Interviewer: The starting design is an 86-residue minibinder against a DUF4279 domain-containing protein from Alphaproteobacteria.

The target sequence is: MADMAETIACLRIFGDDLDPDEMTKLLGCSPTASARKGDVRAKKFKERTGRWQLQADVRVPGDLNGQLKEIFAKLVCDIDVWKRVTTHYECDVFCGLFMSEVNEGIELDPSILLMLGSRGIQLGLDIYGPIAKLSDHSEEVFGA

The binder starts as: MTEEELKRAISRIILDLLGVDDEEVFEKLLGSIESVEVYEDESGEEYYYGRYSSDTDEEVRRLLSRLRAQERNIGFTEEELEEYLD

How does it sit?

Designer: Its third helix lies across the target's strands, meeting Phe94, Phe98, Asp126 and Tyr128. Its first and fourth helices, with the loop after the third, hold a target loop running from Arg41 to Arg48. All structures and outcomes here come from computer predictions, with nothing measured.

Interviewer: The first trial makes the changes E58G, R62M and N73Q in the binder. What happens?

Designer: Computed binding holds level, so the start remains the parent sequence, the one each trial builds on. Gly58 loses most of the contact with target Ile131. Met62 trades a salt bridge to target Glu6 for packing against Glu6 and Phe98, while position 73 still only grazes target Arg48.

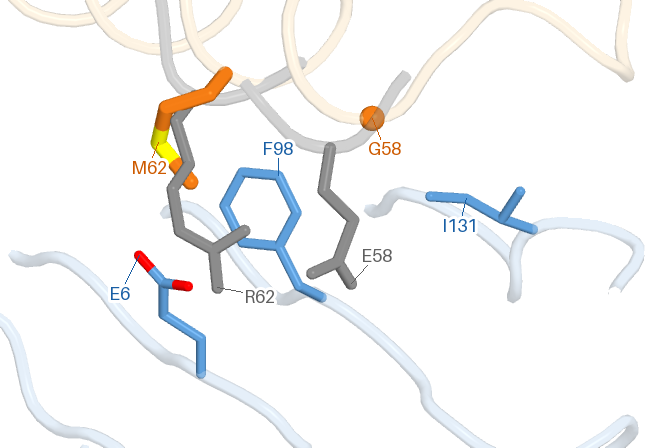
R62M and E58G beside target Glu6, Phe98 and Ile131, with old side chains gray, new ones orange and target residues blue. Only one of the repeated predictions is pictured each time, with dashes for its possible hydrogen bonds; the discussion ignores those that don't recur across predictions.

Interviewer: And R62A alone?

Designer: Predicted affinity is about the same, and the change is not kept. Alanine gives up the salt bridge to target Glu6 and finds no lasting contact, which suggests that this charge pair contributes little.

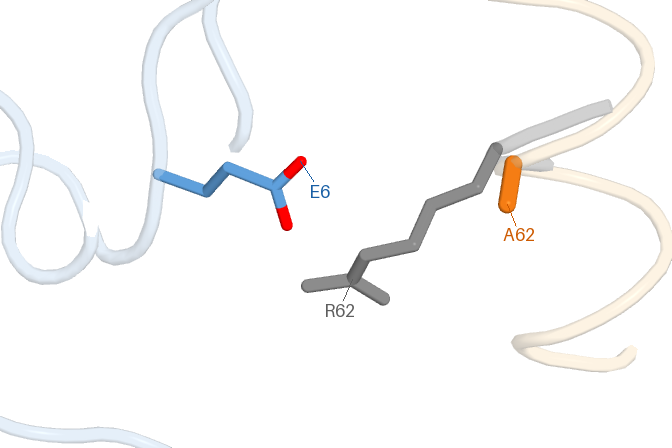
R62A beside target Glu6.

Interviewer: What about E58S with R61Q?

Designer: Computed binding hardly moves, so neither is carried forward. Ser58 still meets target Ile131. Gln61 loses arginine's contact with that residue and its hydrogen bond to the target's Gly129 backbone, but rests against target Tyr128, to which binder Arg68 gains a hydrogen bond. The gains may offset the losses.

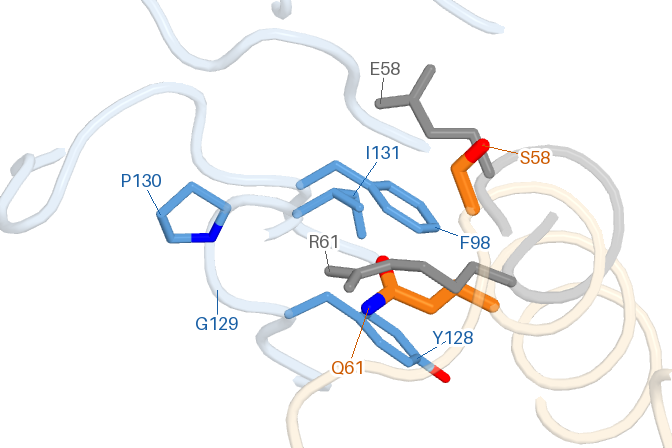
R61Q and E58S with target Phe98, Tyr128, Gly129, Pro130 and Ile131.

Interviewer: What does A69M do?

Designer: Computed binding goes up, and this becomes the parent sequence. In the third helix, Ala69 lay against target Phe94. Methionine keeps that contact and reaches target Ile8 and Cys95; its backbone still bonds to target Gln53, though no longer to Arg12. Binder Ser65 also gains a backbone hydrogen bond with target Tyr128. The longer, flexible side chain probably covers nonpolar surface that alanine left open.

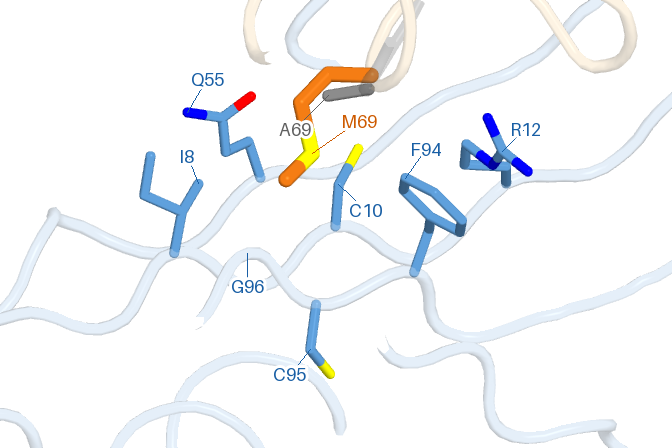
A69M among target Ile8, Cys10, Arg12, Gln55, Phe94, Cys95 and Gly96.

Interviewer: How do M69W and F76E fare?

Designer: Predicted affinity is lower, and both are dropped. Trp69 touches a wider patch, including target Phe98, Asp126 and Tyr128, but the binder sits differently. In the binder's loop, Glu76 replaces contact with target Phe45 by a salt bridge to Arg41. The bulky tryptophan may not fit the earlier arrangement, though either change could be responsible.

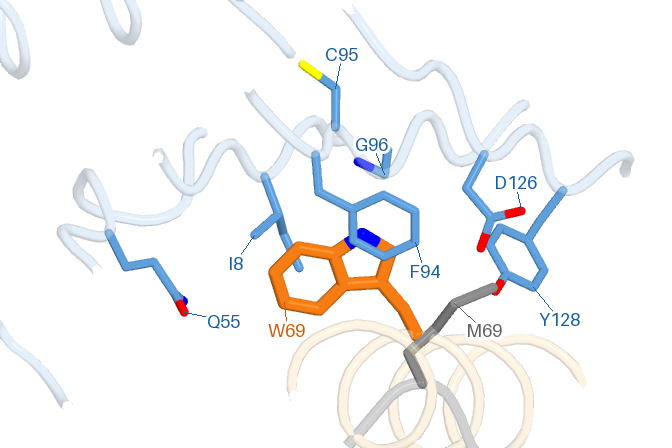
M69W near target Ile8, Phe94, Asp126 and Tyr128, with the old binder laid onto the new pose.

Interviewer: Next come E58Y, R62I and Y84M.

Designer: Computed binding goes down, so the parent sequence stands. Tyr58 hydrogen-bonds to target Glu6 and meets Phe98, while Ile62 loses the Glu6 salt bridge. In the fourth helix, Met84 abandons tyrosine's contact with target Lys44. Since that salt bridge seemed dispensable earlier, losing Tyr84 is a plausible cause, but it is not isolated.

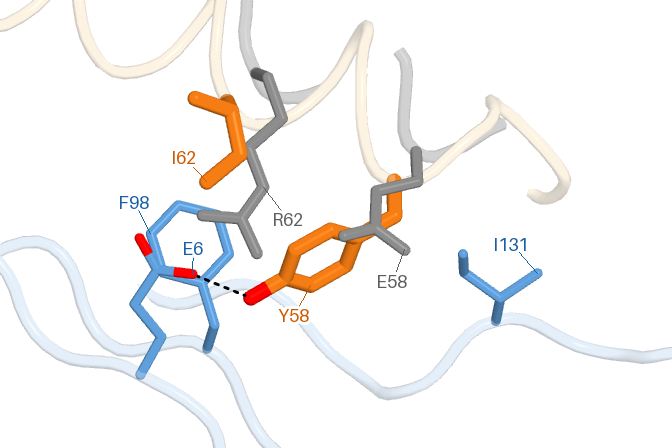
E58Y and R62I with target Glu6, Phe98 and Ile131.

Interviewer: What follows from R68L and E71Q?

Designer: Lower predicted affinity, and neither is kept. Leu68 still lies against target Phe94 but cannot replace arginine's salt bridge to Asp126. Gln71 turns a salt bridge with target Arg41 into a hydrogen bond, and binder Ser65 and Met69 lose backbone hydrogen bonds. One or both charge pairs probably matter.

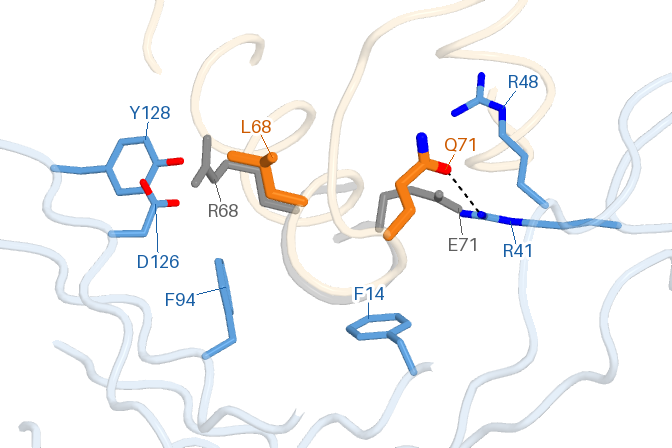
R68L and E71Q with target Phe14, Arg41, Arg48, Phe94, Asp126 and Tyr128.

Interviewer: And S65G together with E71D?

Designer: The pair sends computed binding down and is discarded. Ser65 sat against target Phe98 and Tyr128, which glycine scarcely reaches, and the backbone bond to Tyr128 disappears. Glycine also tends to destabilize helices. Asp71 preserves the salt bridge to target Arg41, so I suspect position 65, without clearing the shorter acid.

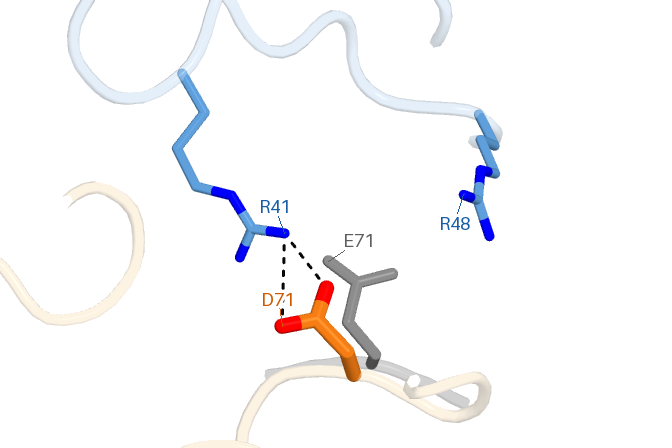
E71D beside target Arg41 and Arg48.

Interviewer: How about E58I, F76Y and E80L?

Designer: Predicted affinity is essentially unchanged, and so the parent sequence stays. Ile58 adds contact with target Phe98, and Tyr76 meets target Phe45 as phenylalanine did. Leu80 gives up a salt bridge to target Arg48 but lies against Lys44 and Phe45. New packing may balance the losses, which include binder Ile13's contact with Phe45.

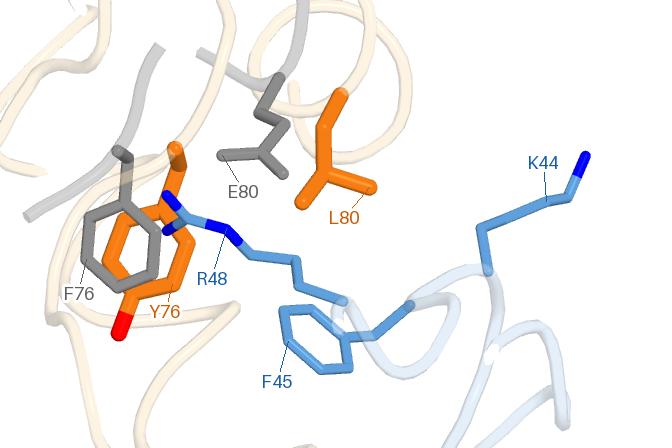
E80L and F76Y with target Lys44, Phe45 and Arg48.

Interviewer: What comes of E58L, S65D and R68E?

Designer: Predicted affinity is far lower, and none is retained. Leu58 shifts from target Ile131 to Phe98. Asp65 and Glu68 both put negative charge near target Asp126, where Arg68 had supplied a salt bridge. Replacing attraction with repulsion is the likely cost, and binder Arg61 also loses its bond to target Gly129.

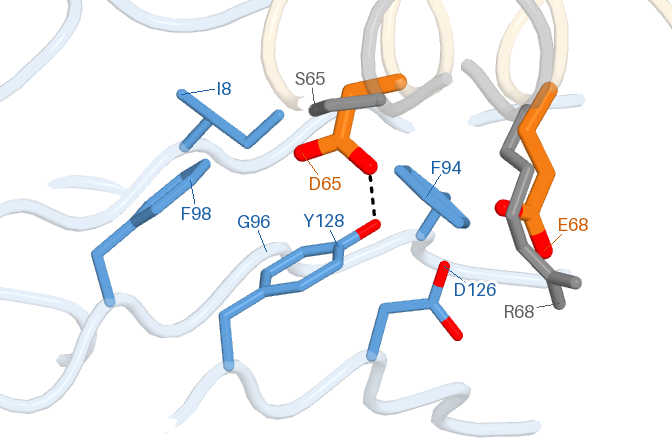
S65D and R68E among target Ile8, Phe94, Gly96, Phe98, Asp126 and Tyr128.

Interviewer: Then M69A with E71D?

Designer: Computed binding goes down, leaving the parent sequence in place. Ala69 keeps target Phe94 but no longer reaches Ile8 or Cys95, while Asp71 still pairs with target Arg41. This fits the earlier gain from methionine alone, although Asp71 has now appeared in two losing trials and may share the blame.

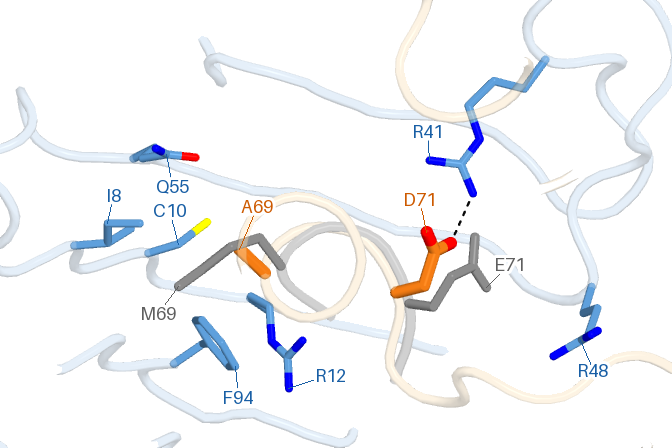
M69A and E71D with target Ile8, Cys10, Arg12, Arg41, Arg48, Gln55 and Phe94.

Interviewer: What does F76L do by itself?

Designer: It leaves computed binding about level and is not adopted. Leucine loses the contact with target Phe45 and only brushes Arg48, and binder Gln70 loses its hydrogen bond to target Arg41. The ring at 76 seems dispensable, perhaps because other binder residues also cover Phe45.

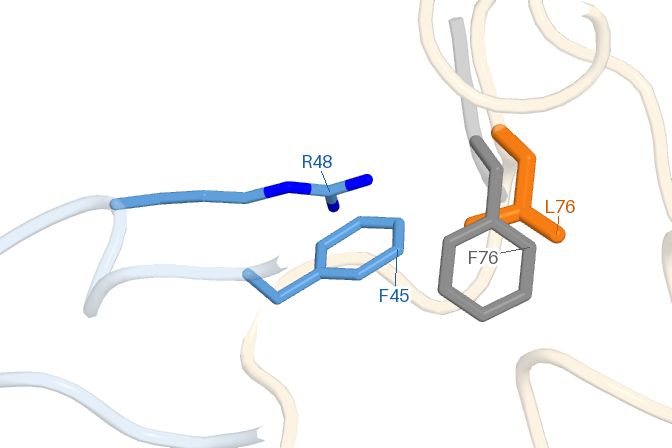
F76L beside target Phe45 and Arg48.

Interviewer: And L64I with R72P?

Designer: Predicted affinity stays much the same, so neither goes forward. Position 64 remains at the fringe of target Tyr128. In the binder's loop, Pro72 keeps contact with target Phe14 but loses the salt bridge to Glu90, apparently another charge pair the interface can spare.

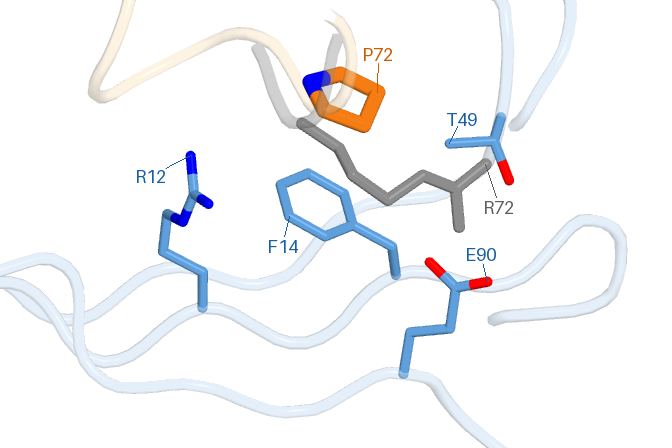
R72P with target Arg12, Phe14, Thr49 and Glu90.

Interviewer: What happens with R62Y, R68L and N73D?

Designer: Computed binding goes down, and all are set aside. Tyr62 makes only glancing contact with target Glu6 and Phe98, and position 73 stays marginal beside target Arg48. Leu68 again loses the salt bridge to target Asp126. Every trial removing Arg68 has lost ground, which points to that pair, though other changes always came along.

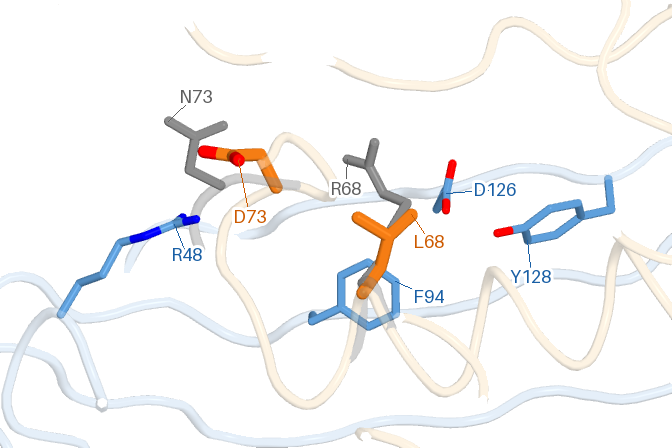
R68L and N73D with target Arg48, Phe94, Asp126 and Tyr128.

Interviewer: How about T56S, E58Y and S65H?

Designer: Predicted affinity is higher, and all three enter the parent sequence. His65 keeps serine's contacts, extends to target Ile8, Phe94 and Gly96, and hydrogen-bonds to Asp126. A ring that can donate a hydrogen bond plausibly suits this nonpolar patch bordered by an acid. Tyr58 adds a hydrogen bond to target Glu6 and contact with Phe98, while position 56 stays peripheral. Binder Met69 shifts from target Ile8 and Cys95 to Cys10 and Gln55. No single change can be given the credit.

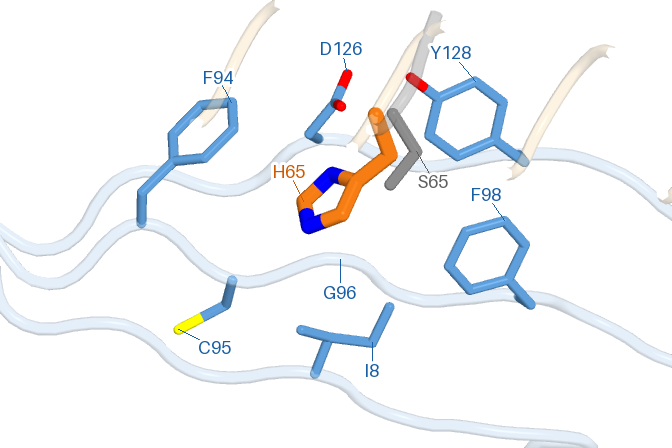
S65H among target Ile8, Phe94, Cys95, Gly96, Phe98, Asp126 and Tyr128.

Interviewer: What about R61M?

Designer: Computed binding is steady, so arginine stays. Methionine keeps the contact with target Tyr128 but loses the hydrogen bond to the Gly129 backbone, while binder Asn73 gains a backbone bond with target Arg48. As with glutamine earlier, the bond to Gly129 looks optional.

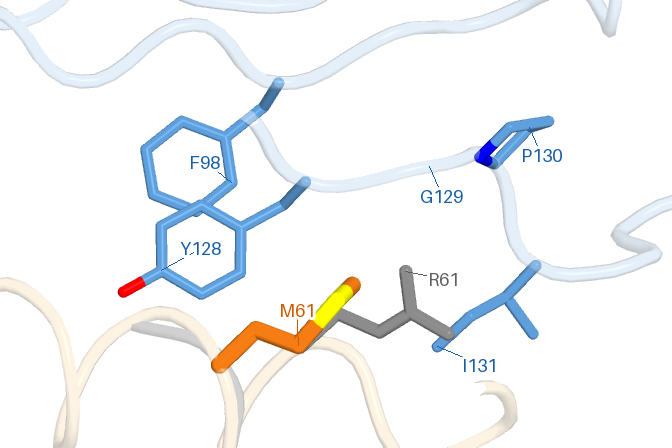
R61M with target Phe98, Tyr128, Gly129, Pro130 and Ile131.

Interviewer: And D21N with E79V?

Designer: Computed binding goes up, and both join the parent sequence. Loop position 21 has no stable target contact before or after, and Val79, in the fourth helix, only skims target Lys44. Binder Glu83 gains contact with target Lys43, while binder Tyr58 loses target Ile131. These contacts do not clearly explain the gain.

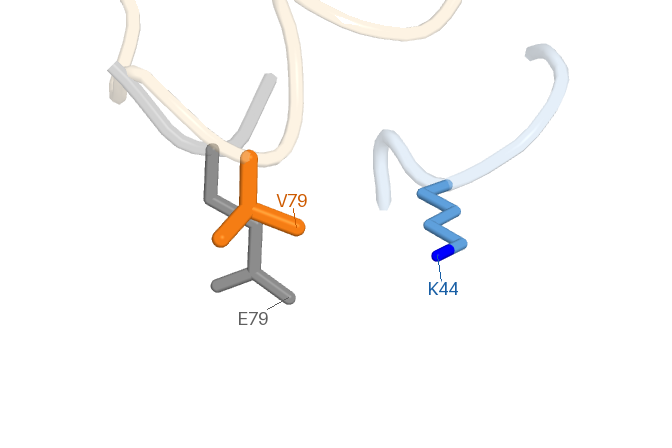
E79V beside target Lys44.

Interviewer: Which design is best overall?

Designer: That one, carrying D21N, T56S, E58Y, S65H, A69M and E79V. Its predicted affinity is far higher than the start's, and its interface is modelled with confidence.

Its sequence is: MTEEELKRAISRIILDLLGVNDEEVFEKLLGSIESVEVYEDESGEEYYYGRYSSDSDYEVRRLLHRLRMQERNIGFTEVELEEYLD

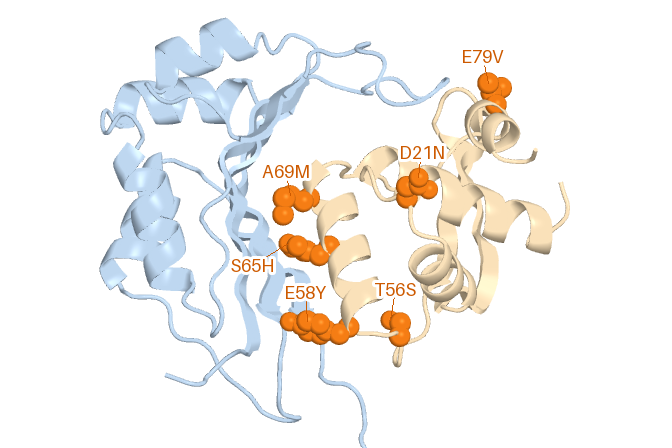
The final complex, with the target pale blue, the binder pale orange and side chains that differ from the start as orange spheres.

Interviewer: So what does this target want from a binder?

Designer: The predictions favor a helix that covers the surface around target Phe94 and complements Asp126. On the binder, that means a flexible nonpolar methionine at 69, the only gain traced to a single change. Combined trials also support a hydrogen-bonding ring such as histidine at 65 and a positive arginine at 68.

At the target's loop, they favor keeping binder Glu71 opposite Arg41, and possibly binder Tyr84 near the lysines. Binder Ile13, Leu17, Phe76 and Glu80 cover target Phe45, and binder Glu83 pairs with target Lys44. Binder positions 58, 61, 62, 72 and 76 each accept some substitutions with little predicted effect.

Above all, the predictions argue against acids at binder positions 65 and 68, beside target Asp126. More tentatively, they disfavor glycine at 65, leucine at 68, alanine or tryptophan at 69, and shortening or neutralizing Glu71.